The target is a putative bacterial oxidoreductase, or possibly one domain of it. Its binding site is a largely hydrophobic surface formed by helices and neighboring loops, with charged side chains around the rim.

Target sequence: MNFKNSVVLLTGASSGIGYQLAKDLSLEGARLALISRRTEILESLVNQIGGQSEIKYYKCDVTVKDEVHNTIELIIKDFGNIDIAILNSGVSYRSSVLNYNSSEAETTFNTNVFGQIYFIEELIPDFIKNKKGYIVGISSLADGKGFPKSGFYAASKAAVTIILESLRIELKKYNVKVITVKPGFVRTAMTDKNEFEMPFLMDVEKGSKIIIKGLKKDKRIIEFPWQTTIGAKILRMIPTKLFEALASKELKPRTK

The starting design was a 64-residue minibinder with three helices, the first supplying most of the interface.

Starting sequence: SKEKLEEFILLFKFFIEFFQAYDELQNGGEDNMDEDDEEVMEELKSLMKDKKTQKALDNFFKAV

All structures and outcomes here were computed rather than measured, and may be mistaken. Each candidate was ranked against the current lead, initially the starting design. Residues numbered up to 64 below are the binder's, and higher numbers are the target's.

The first candidate was F19Q/F61W. The binder's Phe19 sat in a target pocket lined by Leu141, Phe147 and Leu235, while Phe61 lay against Phe200, Trp226 and Gln227. With these replacements, the target was predicted to find the binder a far looser partner. No reliable pose emerged. Burying a polar amide was a plausible cause, though the larger tryptophan may have contributed.

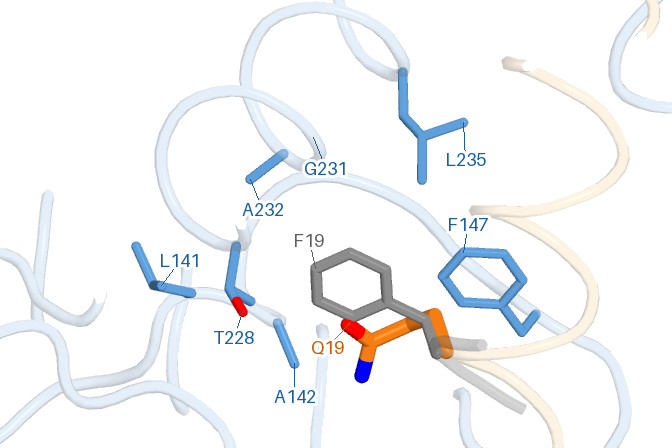
F19Q laid onto the earlier pose, with the old side chain gray, the new one orange and target residues, including Leu141, Phe147 and Leu235, blue. Here and below, any dashes link polar atoms that lie close in one sampled model; the text follows the consensus of the predictions, so the two can differ.

E17F/F18A changed helix 1, where Glu17 formed a salt bridge with target Lys249 and Phe18 pressed against Phe185, Met198, Pro199, Phe200 and Thr228. This variant was predicted to bind more favorably, and it became the current lead. Phe17 rested on Lys249, Ala18 kept only Phe185, and the binder's Tyr22 gained a hydrogen bond to the Val186 backbone. Removing the ring at 18 may have let Tyr22 settle there.

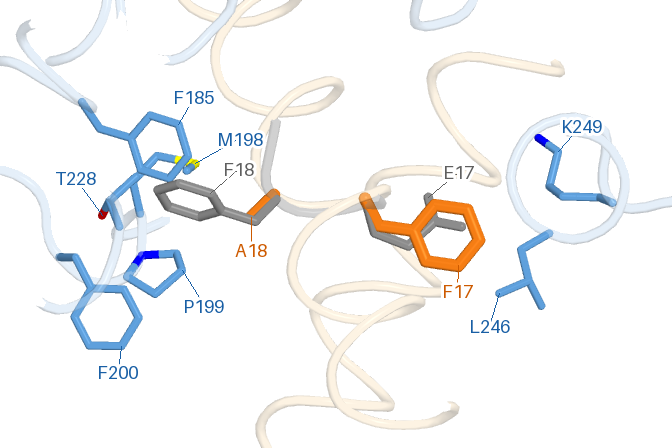
E17F/F18A with target Phe185, Met198, Phe200 and Lys249.

In F14G/D36G, the binder gave up a ring lying on target Pro199 and Phe200 and an aspartate that grazed Lys149 and Lys249. Predicted binding strength shrank sharply, and the binder could not be placed with confidence. Besides removing packing, the glycines probably destabilized their helices.

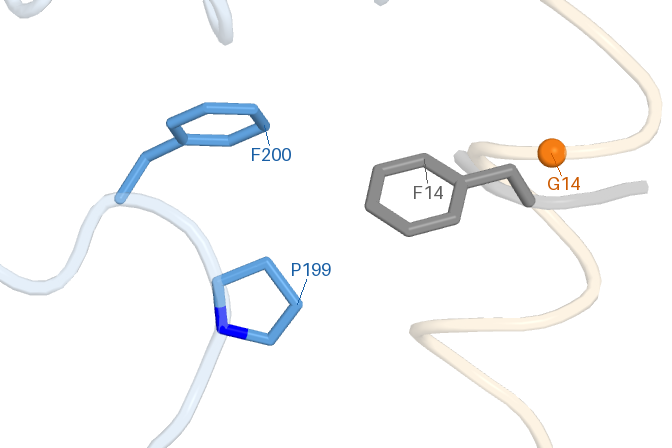
F14G beside target Pro199 and Phe200.

F17M/F60W altered the ring on target Lys249 and another, in helix 3, on Ile230 and Ile234. This variant was a weaker binder in the model. Met17 only brushed Leu246, while Trp60 kept the same partners, suggesting that packing was lost at one position with nothing gained from bulk at the other.

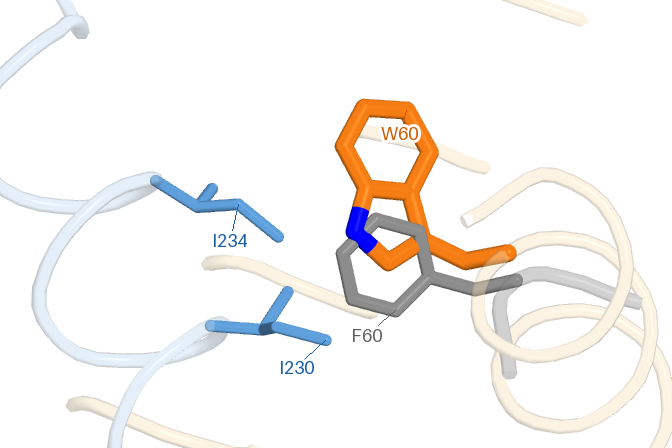
F60W beside target Ile230 and Ile234.

Next came Y22M/D36A. Alongside its hydrogen bond, Tyr22 touched target Phe185, Val186, Thr191 and Met198, whereas Asp36 was peripheral. Computed affinity was greatly lowered. Met22 lay toward Leu141 and Ala142, Ala36 made no lasting contact, and the pose shifted, hinting that the tyrosine had held helix 1 in register.

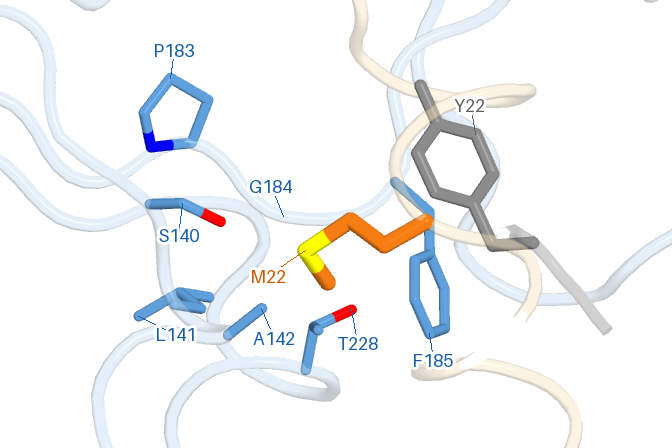
Y22M among target Leu141, Ala142, Gly184 and Phe185.

Q20N/F61N shortened Gln20, which rested on target Phe147 and Pro148, and removed the ring beside Phe200, Trp226 and Gln227. The target was expected to find this a looser partner. Asn20 hydrogen-bonded to Arg94 and Asn61 retained only Phe200, so the new polar contacts apparently did not repay the lost packing.

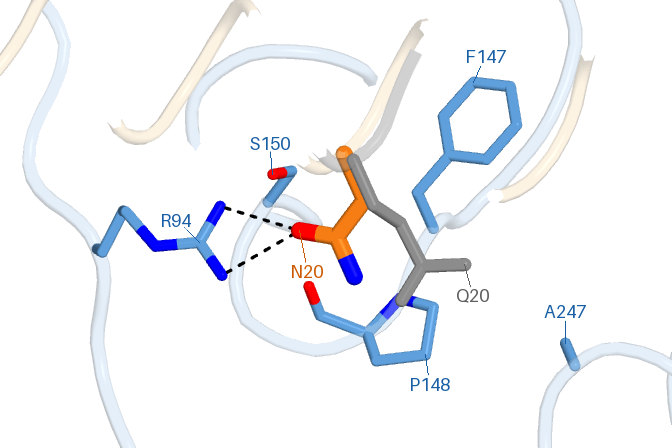
Q20N with target Arg94, Phe147 and Pro148.

F19E/F60H replaced the binder's pocket-filling Phe19 and the ring on target Ile230 and Ile234. The variant was computed to bind far less favorably than the current lead and had no dependable pose. The likeliest cost was stripping water from a carboxylate to place it among hydrophobic side chains, though His60 was not tested alone.

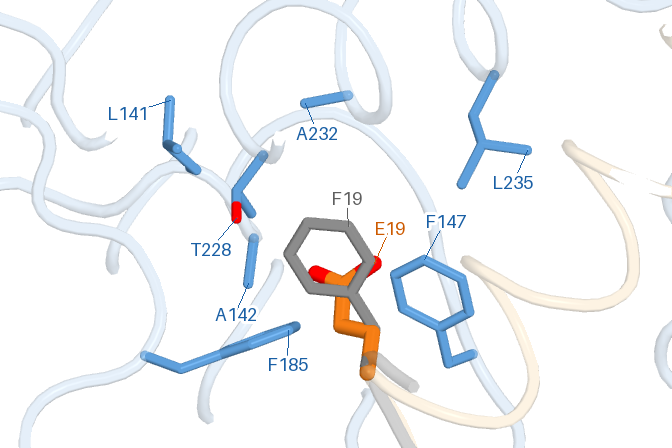
F19E laid onto the earlier pose, among target Leu141, Phe147, Phe185 and Leu235.

L25A/E39Y involved Leu25, which touched target Thr191, Asn194 and Met198, and Glu39 in helix 2, which paired with Lys249 and Lys252. Modelled binding strength fell. Ala25 scarcely reached the target, and Tyr39 traded salt bridges for packing on Lys252 and Pro253. Either loss could explain the drop.

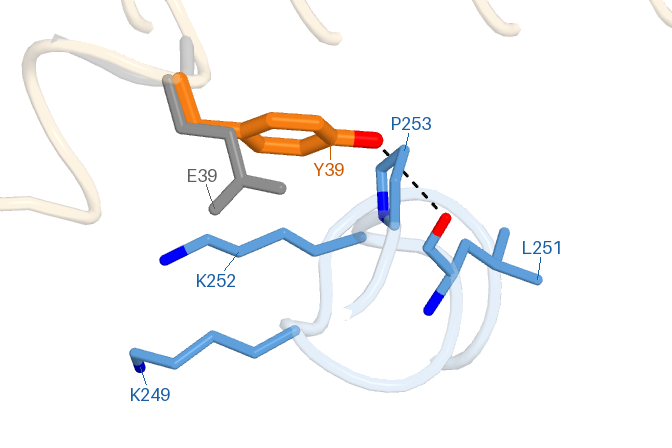
E39Y near target Lys249, Lys252 and Pro253.

E24I/F60L exchanged a glutamate that skimmed target Arg94 and the phenylalanine on Ile230 and Ile234. This variant was predicted to be a stronger binder and became the current lead, retaining E17F/F18A. Both new side chains kept the old partners, so their contacts did not explain the gain. Elsewhere, the binder's Phe61 reached Ile230, perhaps given room by the smaller leucine, and Glu30 hydrogen-bonded to the Phe196 backbone.

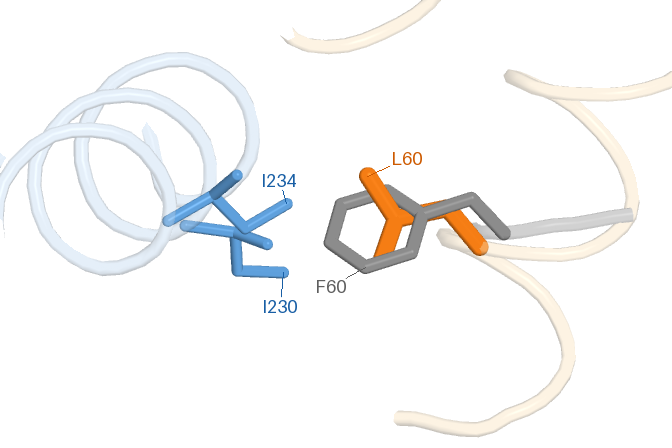
F60L against target Ile230 and Ile234.

Consider F15Y/E43K. Phe15 lay on target Phe200, Gly231 and Leu235, while Glu43 had no steady partner. Predicted affinity was about the same, and the lead stayed. Tyr15 added a hydrogen bond to the Gln227 backbone and Lys43 paired with Glu250, but packing lost elsewhere may have offset both.

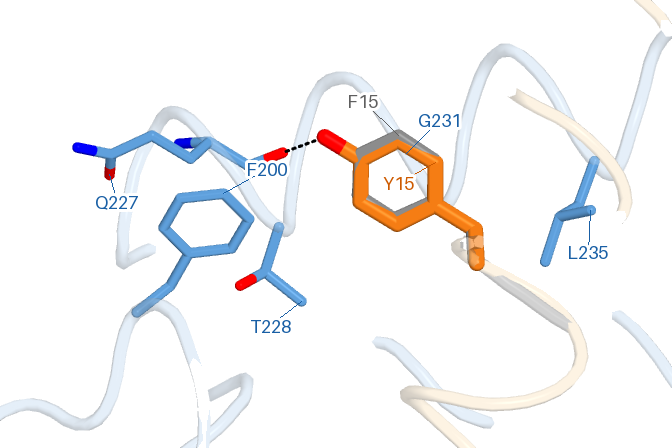
F15Y with target Phe200, Gln227, Gly231 and Leu235.

E39D/L60E shortened the acid paired with target Lys249 and replaced the leucine on Ile230 and Ile234. In the model, these replacements gave the target a looser partner. Asp39 switched to Arg254, and Glu60 hardly met Ile230. A charge probably suited that hydrophobic patch poorly.

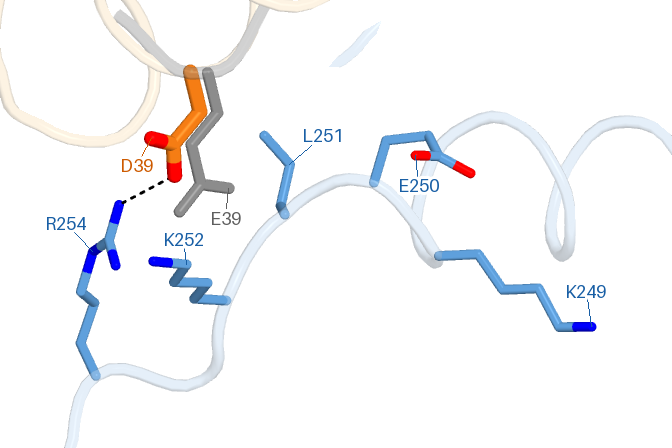
E39D near target Lys249, Lys252 and Arg254.

L25K/Q26E changed the end of helix 1, where Leu25 touched target Asn194, Phe196 and Met198, and Gln26 hydrogen-bonded to Thr188. It was expected to bind about as favorably as the current lead, and was not carried forward. Lys25 bonded to the Phe196 backbone and still lay on Met198, its long chain plausibly standing in for leucine. Glu26 preserved the Thr188 bond.

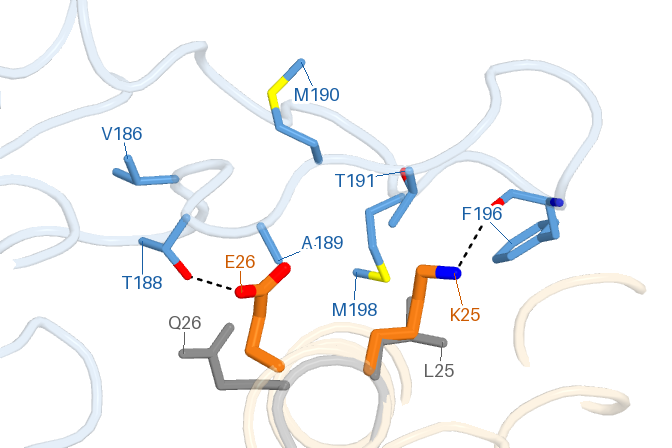
L25K/Q26E with target Thr188, Phe196 and Met198.

K13V/Q20M replaced a lysine resting on target Leu246 and the glutamine on Phe147 and Pro148. Computed binding strength dropped steeply. Without a trustworthy pose, contacts offered no explanation, although valine's low helix propensity may have played a part.

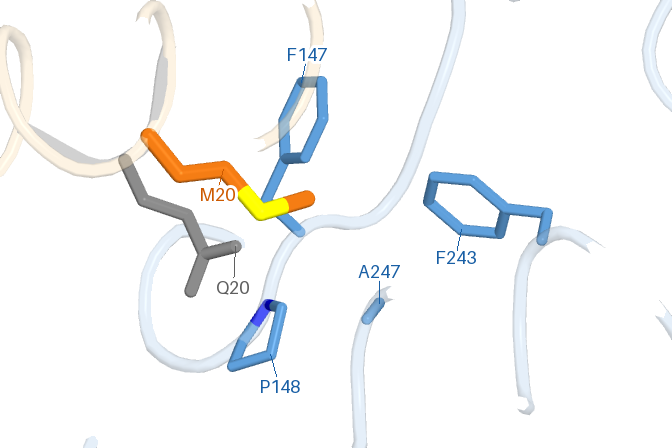
Q20M laid onto the earlier pose, near target Phe147 and Pro148.

Q26A/E30L removed the glutamine bonded to target Thr188 and a loop glutamate that hydrogen-bonded with Asn194 and Phe196. The variant was predicted to be a roughly equal binder, leaving the lead unchanged. Ala26 made only glancing contact, and Leu30 leaned on Asn194. The lost bonds were perhaps worth little in competition with water.

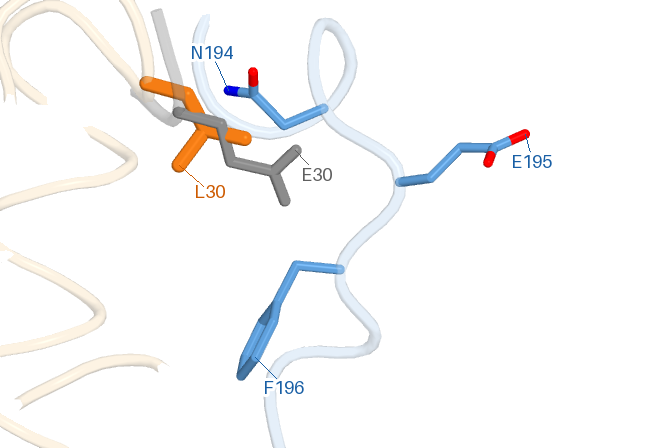
E30L beside target Asn194, Glu195 and Phe196.

Then came F19L/Q26M, changing the ring in the target's hydrophobic pocket and the glutamine on Thr188. Expected affinity was lowered. Met26 lay on Thr188 and Thr191, while Leu19 held Phe147 and Phe185 but lost the rest of the pocket. Since position 26 had tolerated other replacements, an underfilled pocket seemed the likelier cause.

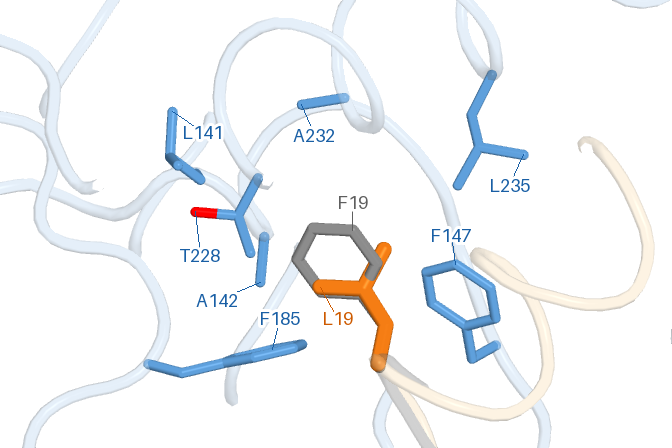
F19L among target Leu141, Phe147, Phe185 and Leu235.

Q20K/A21F replaced the glutamine on target Phe147 and Pro148 and an alanine just within reach of Met198. The target was predicted to hold this partner more loosely. Yet Lys20 kept its packing and added a salt bridge to Glu250, and Phe21 covered Phe196 and Met198. The binder's Gln26 and Glu30 lost hydrogen bonds, possibly a sign that the new ring crowded this target loop.

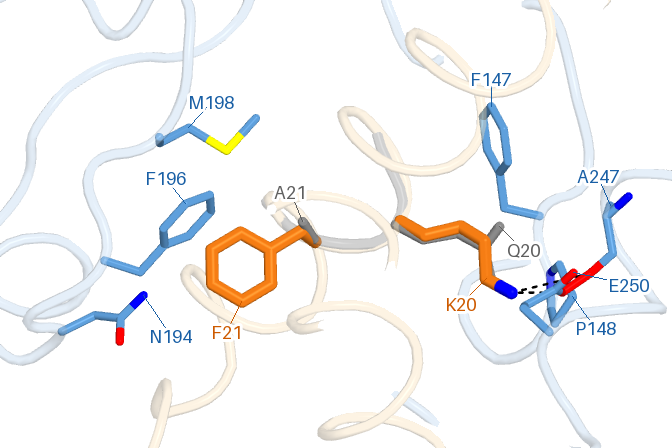
Q20K/A21F with target Phe147, Phe196, Met198 and Glu250.

I16E/E39D changed an isoleucine nestled among target Leu235, Phe243, Leu246 and Ala247, plus the glutamate paired with Lys249. The variant was predicted to bind less favorably. Glu16 touched only Phe147 and Ala247, and Asp39 had no stable partner. Most likely the first acid was too polar for its site and the second too short for Lys249.

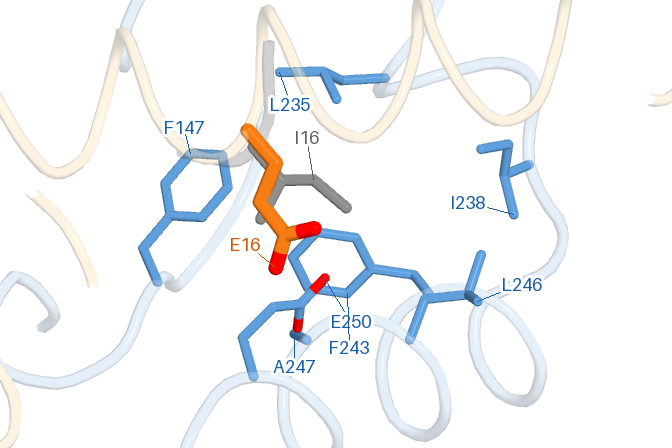
I16E among target Phe147, Leu235, Phe243 and Ala247.

A18F/L60Y put rings in place of the alanine on target Phe185 and the leucine on Ile230 and Ile234. This variant was computed to be a weaker binder. Tyr60 kept the same partners and Phe18 recovered its broad packing, but the binder's Tyr22 lost its hold on Val186. That mirrored E17F/F18A and supported the idea that bulk at 18 displaces Tyr22.

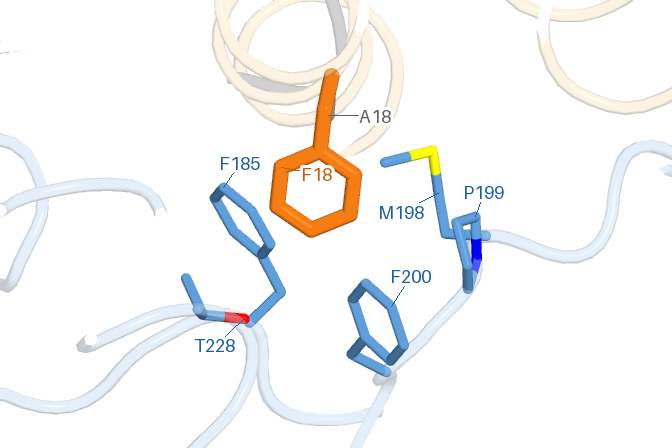
A18F with target Phe185, Met198, Pro199 and Phe200.

The best design overall was E17F/F18A/E24I/F60L, which had a confidently modelled interface and was predicted to bind far better than the start.

Final sequence: SKEKLEEFILLFKFFIFAFQAYDILQNGGEDNMDEDDEEVMEELKSLMKDKKTQKALDNLFKAV

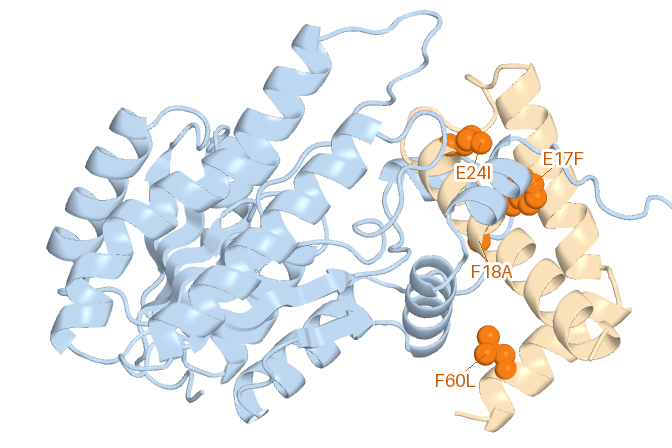
The final complex, with the target pale blue, the binder pale orange and the side chains of E17F/F18A/E24I/F60L as orange spheres.

Because replacements came in pairs, preferences at single positions remain inferences. The predictions favored a hydrophobic face on the binder's helix 1, with Phe19 filling the pocket and Phe12, Phe14, Ile16 and an aromatic residue at 15 around it. They also favored a small residue at 18, leaving Tyr22 free to bond to the target's Val186 backbone, along with Gln20 on Phe147 and Pro148, and both Phe17 and Glu39 on Lys249. On helix 3, the preferred pair was a compact Leu60 beside Phe61.

Binder positions 26, 30 and 43 appeared permissive, and extra hydrogen bonds or salt bridges did not reliably improve predicted binding. The predictions argued against polar or smaller side chains at 19, acids at 16 or 60, bulky rings at 18, 21 or 60, glycines within the helices, and giving up Tyr22.